Substitutions in a minibinder against an IPExxxVDY family protein

The target was an IPExxxVDY family protein from Bacteroidota. Its site combined a helical stretch bearing aromatic and charged side chains with neighbouring loop and strand residues.

Target sequence: MSKIVLSLEEDYDFVLIGISCHTKDYRLCWELNKILAVDLIRAENLEISKKNIVSSFSFYEFIDDANYIEYYLISNRGNSGYLVPEQKTMDFFLMIKGNISDNHTKNCIAKINSLSLVLTSFNVNPNQLKSKQNLLF

Starting minibinder, 81 residues: SDEDREWIEGLLEENLEYIKEGKERRLEQFEEKMEEAESDEEKEEVYERYQRGMRLLEIEKKEMFKDFGEEVEEYLEERNQ

Here is the predicted structure of the unmutated complex.
Amino acid sequence: MSKIVLSLEEDYDFVLIGISCHTKDYRLCWELNKILAVDLIRAENLEISKKNIVSSFSFYEFIDDANYIEYYLISNRGNSGYLVPEQKTMDFFLMIKGNISDNHTKNCIAKINSLSLVLTSFNVNPNQLKSKQNLLF
Amino acid sequence: SDEDREWIEGLLEENLEYIKEGKERRLEQFEEKMEEAESDEEKEEVYERYQRGMRLLEIEKKEMFKDFGEEVEEYLEERNQ
């Protein structure tokens, strides 16, 4: 019997913002830290293995213990493919885990969209993504 | 030209400030976690995480210097057209 991987809808109870941005990851990280008042720091790359192929994606994190919120910035393009191939026009994803309001989310998107280096950003429903399992780390 | 020099110095200063803040934040986290650590094993883990974080920053710094050199070359080539 093959191992069955189970995920629950609650496993995807986070905010996912797709960002189209033709720039280097560290420059987007720098600008996001300033406009969102957060402290994303480069961490070990996120690695996805399929059929003996390992794809590696740049990965930044900030854990705000005071507010019980976690922030992650992840590249969509890796060395061997996409993190979320159905969203190829997004260069990065910003993931926010925690109890945040819809208004907070709208404000984050508005702030991100105000950055001159950002072409567009929008909320993505992670439960509707075919590749959503890649977002469970 | 003075405009070229200001552009180059501005880009360099942004990169240096990013690196400086990255070092400061990692050191701050290290000091906090070291004070919270109670056992020698916990202290060793805190130190290893700090060392790993500093190695990642050094790798990122090397990428930024490489990118900086390429961006300066492209900038100057465009102005010579």
């Amino acid at each position: 019997m093959s191992k069955i991987v189970l995920s629950l809808e609650e496993d995807y109870d986070f905010v996912l913002i797709g960002i189209s941005c033709h720039t280097k990851d560290y420059r987007l990280c720098w600008e996001l830290n300033k406009i969102l008042a957060v402290d994303l720091i480069r961490a070990e790359n996120l690695e996805i293995s399929k059929k003996n192929i390992v794809s590696s994606f740049s990965f930044y994190e900030f854990i705000d213990d005071a507010n019980y919120i976690e922030y992650y910035l992840i590249s969509n393009r890796g060395n061997s493919g996409y993190l979320v191939p159905e969203q190829k026009t997004m260069d990065f994803f910003l993931m926010i885990k925690g109890n945040i309001s819809d208004n907070h989310t709208k404000n984050c998107i508005a702030k991100i969209n105000s950055l001159s280096l950002v072409l567009t950003s929008f909320n993505v429903n992670p439960n509707q993504l075919k590749s959503k399992q890649n977002l469970l780390f | 030209s003075d405009e070229d020099r200001e552009w180059i110095e501005g880009l360099l200063e942004e990169n240096l400030e990013y690196i400086k803040e990255g070092k400061e934040r990692r050191l701050e986290q290290f000091e906090e976690k070291m004070e919270e650590a109670e056992s020698d094993e916990e202290k060793e883990e805190v130190y290893e995480r700090y060392q790993r974080g500093m190695r990642l920053l050094e790798i990122e710094k090397k990428e930024m210097f490489k990118d900086f050199g390429e961006e300066v070359e492209e900038y100057l080539e465009e102005r010579n057209q």

The binder met the target through its first and second helices. Each mutant was made from the best design so far, called the template, and compared with it. All structures were computer models, and the effects on binding were predicted from them rather than measured.

1. Asp67Asn and Glu71Arg changed two acids on the binder's second helix. Asp67 had formed a salt bridge with target Lys24 and a hydrogen bond with target Tyr26, while Glu71 had paired with target Arg27. The mutant was predicted to impair binding severely. It could not be placed reliably on the target. Removing one negative charge and reversing another probably suited this basic patch poorly, although the two effects were not separated.

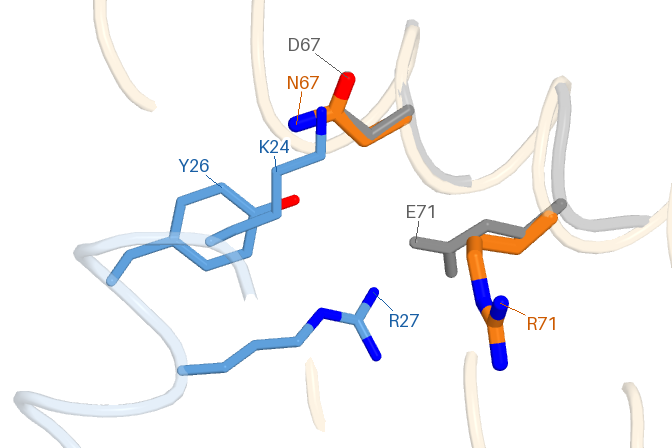
Asp67Asn and Glu71Arg overlaid on the template near target Lys24, Tyr26 and Arg27, with old side chains gray, new ones orange and target residues blue. These views use one predicted model apiece and draw its polar contacts as dashes; a bond that most other predictions lack is treated as absent in the text.

2. Met54Lys was paired with Glu60Asp, also on the second helix. Met54 had made no lasting contact, whereas Glu60 had rested against target Arg42 and hydrogen-bonded to target Tyr60. Together the substitutions were expected to hurt greatly, and no dependable complex emerged. Aspartate keeps the charge but is one carbon shorter, so it may have fallen short of these partners. The new lysine could also have contributed.

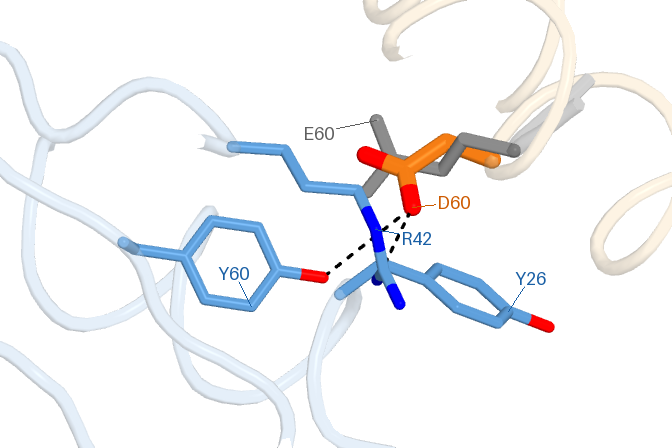
Glu60Asp with target Tyr26, Arg42 and Tyr60.

3. Leu11Phe altered a first-helix residue that had only grazed target Arg27. This substitution alone was predicted to impair binding sharply, leaving the binder's placement uncertain. So slight a contact did not explain the result, though the bulkier ring might have disturbed the binder's own packing.

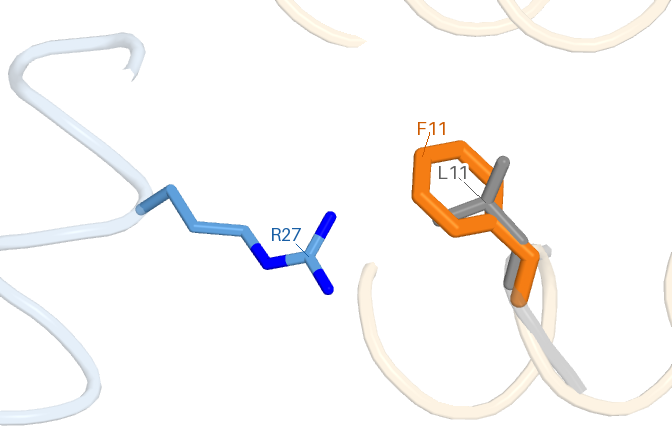
Leu11Phe beside target Arg27.

4. Glu17Ile and Arg26Leu made two first-helix positions hydrophobic. Glu17 had lain against target Trp30, and Arg26 had touched target Ile41 while hydrogen-bonding to the backbone of target Arg42. The pair was expected to hurt badly. No trustworthy contacts could be assigned. Leucine's side chain cannot donate that hydrogen bond and has less reach than arginine's, but either substitution could have been responsible.

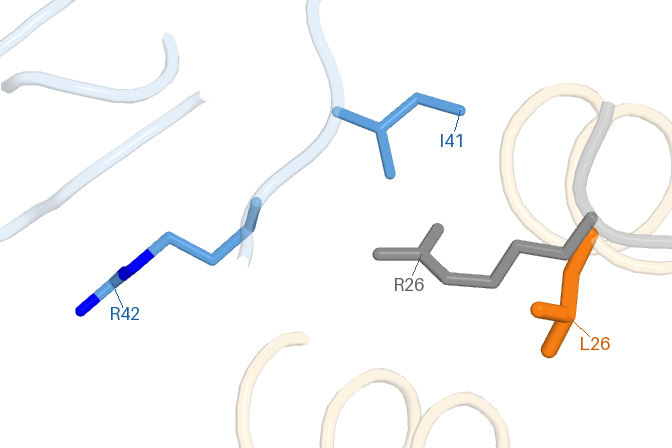
Arg26Leu overlaid on the template, with target Ile41 and Arg42.

5. Asn15Asp and Glu71Gln both lay near target Arg27, which Asn15 had brushed from the first helix and Glu71 had held in a salt bridge. A large impairment of binding was predicted, with no well-defined bound arrangement. Glutamine has roughly glutamate's size without its charge, so losing the ion pair was a plausible cause, as was an unfavorable acid at binder position 15.

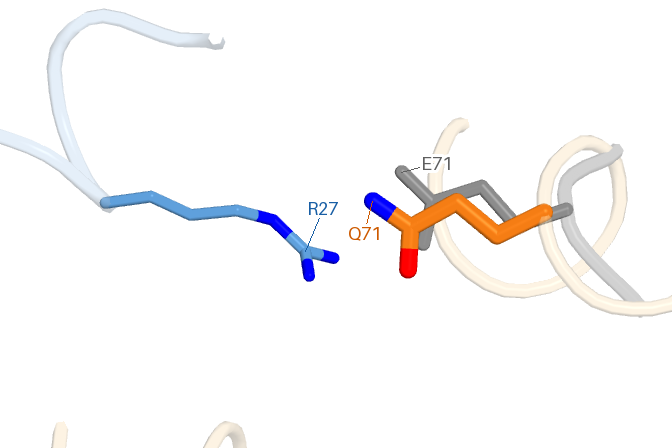
Glu71Gln overlaid on the template beside target Arg27.

6. Leu11Phe was combined with Arg25Asp on the first helix. Leu11 had been at the fringe of target Arg27, and Arg25 had stretched across target Asp39 and Ile41. The combination was expected to hurt greatly, and the interface could not be modelled with confidence. An acid facing target Asp39 might have been repelled, but Leu11Phe had produced a large setback by itself, so the aspartate's effect remained unknown.

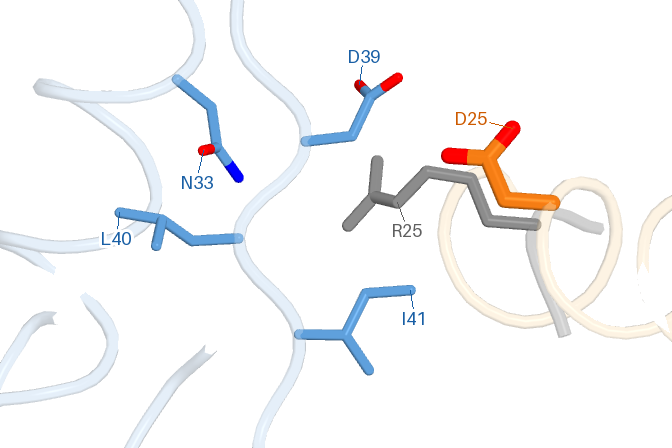
Arg25Asp overlaid on the template, with target Asn33, Asp39, Leu40 and Ile41.

7. Asn15Asp came with Arg25Lys. The asparagine had made marginal contact with target Arg27, and the arginine had leaned on target Asp39 and Ile41. This mutant was predicted to impair binding severely and had no reliable position on the target. Because lysine preserved the positive charge, suspicion fell on Asn15Asp, shared with mutant 5, although it was never tested alone.

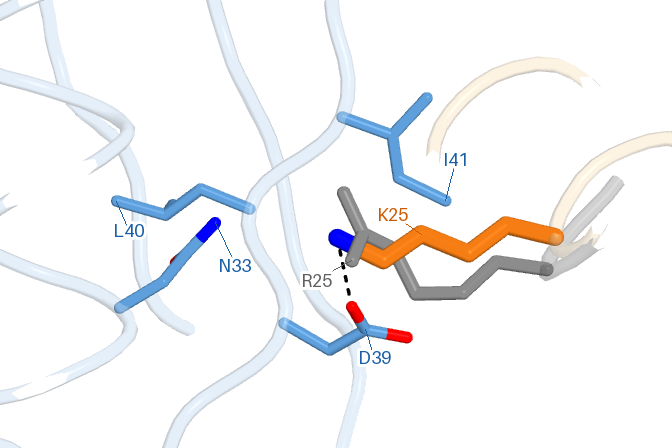
Arg25Lys with target Asn33, Asp39, Leu40 and Ile41.

8. Arg25Lys was paired with Met64Ile. Arg25 had contacted target Asp39 and Ile41, while Met64, on the second helix, had sat against target Tyr26. The pair was predicted to improve binding, and both substitutions entered the template. Lys25 kept the arginine's contacts and added a salt bridge to target Asp39, and Ile64 stayed on the tyrosine. Elsewhere, binder Glu63 paired with target Arg42 and binder Asp67 settled against target Tyr26, while binder Glu60 lost its hydrogen bond to target Tyr60. The gain may have come from the new ion pairs or from a less flexible hydrophobic side chain beside the aromatic ring. Lysine's acceptance here also pointed further toward Asn15Asp as the problem in mutant 7.

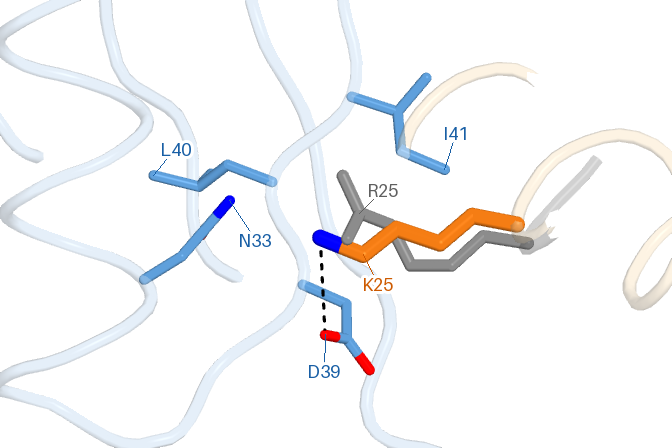
Arg25Lys near target Asn33, Asp39, Leu40 and Ile41.

9. Asn15Gly and Arg26Ile both changed the first helix. In this template, Asn15 had hydrogen-bonded to target Arg27, and Arg26 had engaged target Ile41 and the backbone of target Arg42. The substitutions were expected to hurt badly, and the mode of binding became unclear. Neither new residue could make a side-chain hydrogen bond, and glycine tends to destabilize helices, so either change may have mattered.

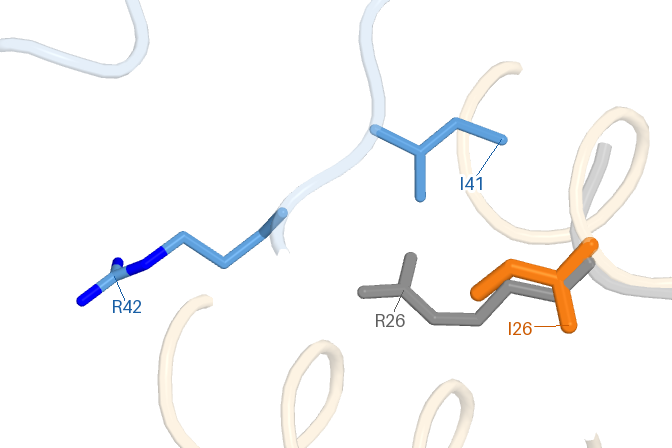
Arg26Ile with target Ile41 and Arg42.

10. Gly53His added a side chain at a second-helix position that had lacked any consistent target contact. It was expected to help and was carried forward. His53 lay against target Ile41. Binder Lys33 gained a salt bridge with target Asp65, and binder Glu60 recovered its hydrogen bond to target Tyr60. In exchange, binder Asn15 and Arg26 lost their hydrogen bonds to the target, and binder Lys25 no longer touched target Ile41. The ring probably filled empty space beside that hydrophobic residue, and replacing glycine may also have steadied the helix.

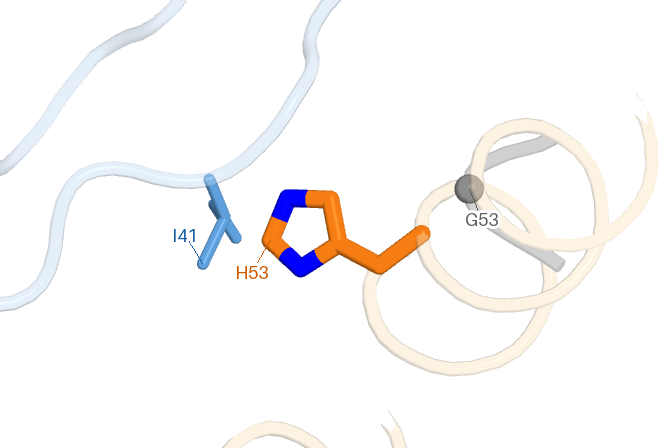
Gly53His beside target Ile41.

11. Gly22Gln and Lys25Ile lay about a turn apart on the first helix. Gly22 had had no regular partner, while Lys25 had rested on target Asp39 and formed a salt bridge with it. The mutant was predicted to improve binding and became the template. Gln22 hydrogen-bonded to the backbone of target Leu40 and pressed against target Ile41. Ile25 gave up the salt bridge but touched both target Asp39 and Ile41. Fuller coverage of this loop apparently outweighed the lost ion pair, though neither substitution could be credited separately.

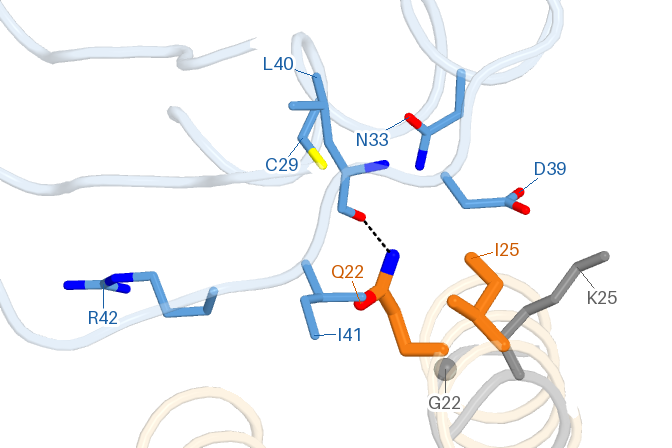
Gly22Gln and Lys25Ile with nearby target residues, including Asp39, Leu40 and Ile41.

12. Glu71Met replaced the binder's salt-bridge partner for target Arg27. It was predicted to impair binding greatly, and no convincing complex was obtained. Methionine offers length but no charge, so this single substitution suggested that the ion pair was important, in keeping with mutants 1 and 5.

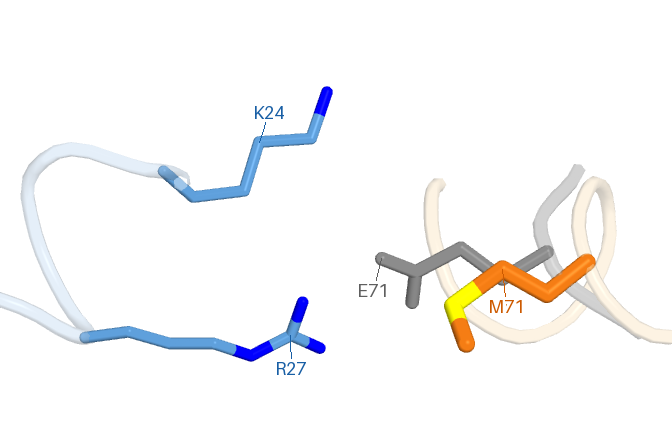
Glu71Met overlaid on the template, with target Lys24 and Arg27.

13. Glu71Asp shortened the same acid that had paired with target Arg27. The change was expected to hurt greatly. Asp71 formed a salt bridge with target Lys24 instead. Farther away, binder Gln22 lost its contacts with target Leu40 and Ile41, and binder Ile25 left target Asp39. New polar links, from binder Arg26 and Gln29 to target Asp39 and from binder Arg52 to target Glu61, did not compensate. The position therefore seemed to need glutamate's reach as well as its charge.

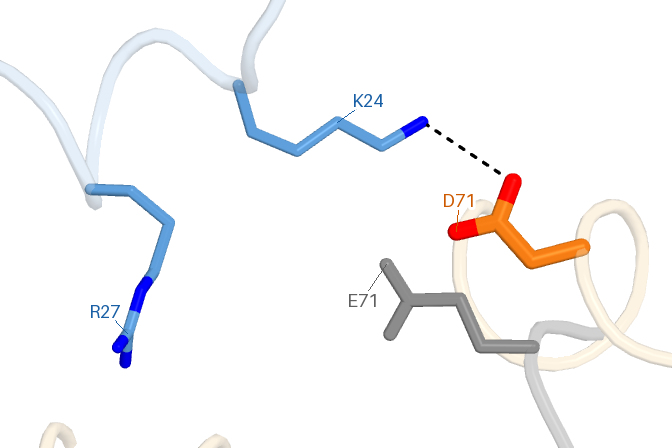
Glu71Asp with target Lys24 and Arg27.

14. Glu17Ser trimmed a first-helix side chain that had rested on target Trp30. Binding was predicted to remain about the same, and the template kept its glutamate. Ser17 still touched the tryptophan, suggesting that this contact required neither a negative charge nor a long side chain.

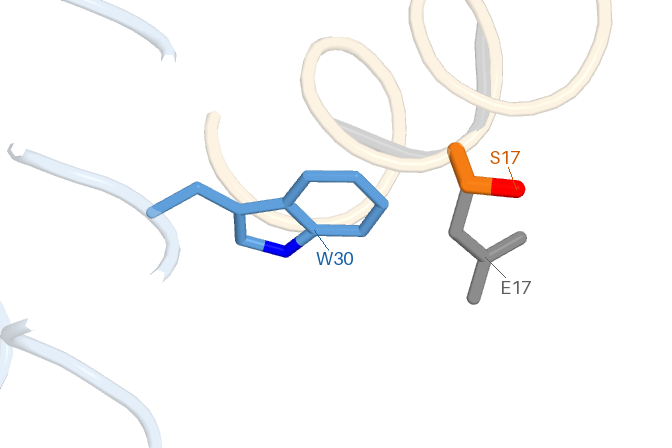
Glu17Ser beside target Trp30.

15. Leu11Glu and Leu56His made a leucine on each helix polar. Leu11 had scarcely reached target Arg27, whereas Leu56 had nestled against target Ala43 and Glu44. The pair was expected to hurt severely, and its contacts could not be established. Histidine may have fitted poorly against the small, nonpolar alanine, or glutamate may have disrupted packing within the binder.

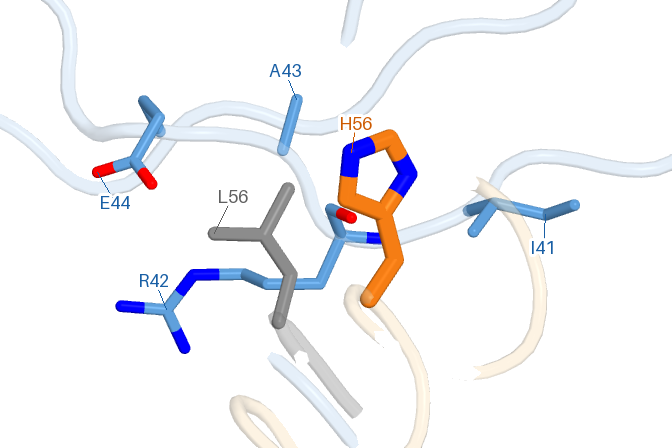
Leu56His with target Ile41, Arg42, Ala43 and Glu44.

16. Leu56Pro changed only the second-helix leucine that had covered target Ala43 and Glu44. It was predicted to impair binding sharply, with no dependable placement of the binder. Proline lacks the backbone amide hydrogen used in helical hydrogen bonding, so it probably distorted the helix as well as removing leucine's contact surface.

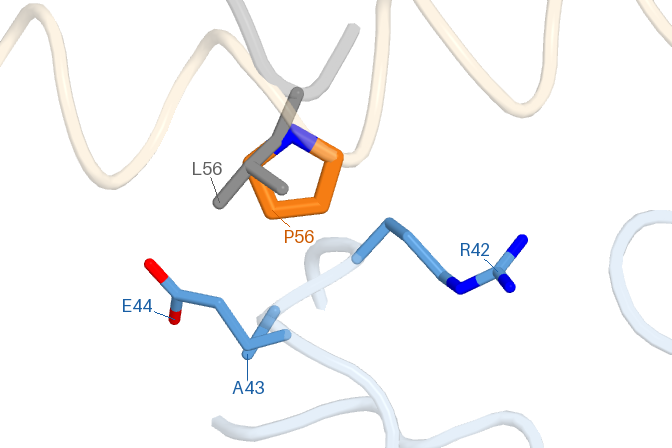
Leu56Pro overlaid on the template, with target Arg42, Ala43 and Glu44.

The best design was mutant 11, which differed from the start by Gly22Gln, Arg25Ile, Gly53His and Met64Ile. Its interface was modelled with confidence, and it was predicted to bind far better than the starting design.

Final sequence: SDEDREWIEGLLEENLEYIKEQKEIRLEQFEEKMEEAESDEEKEEVYERYQRHMRLLEIEKKEIFKDFGEEVEEYLEERNQ

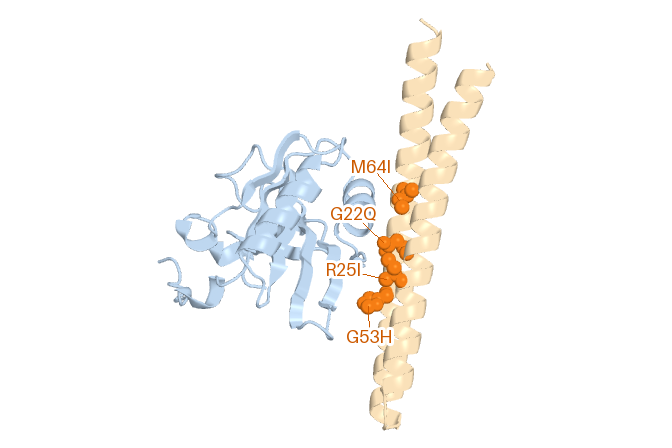
The final complex, with the target pale blue, the binder pale orange and side chains that differ from the start as orange spheres.

Overall, the predictions favored surrounding target Ile41 with binder side chains: histidine at 53, a glutamine at 22 that also reached the loop's backbone, isoleucine at 25 and the original arginine at 26. The target's aromatic residues were covered too, Tyr26 by binder Tyr18 and Ile64, and Trp30 by binder Glu14, Glu17, Tyr18 and Glu21, with serine tolerated at 17. Binder Leu56 supplied a hydrophobic surface for target Ala43.

Around these contacts, the predictions favored complementary charges, most clearly a full-length glutamate at binder position 71 for target Arg27. Binder Asp67 faced target Lys24, binder Glu60 and Glu63 met target Arg42, and binder Lys33 and Arg52 paired with target Asp65 and Glu44, respectively. The predictions disfavored neutralizing or shortening binder Glu71, placing phenylalanine at 11 and placing proline at 56. Substitutions at binder positions 15, 26, 54, 60 and 67 also warranted caution, although the evidence against them came only from double mutants.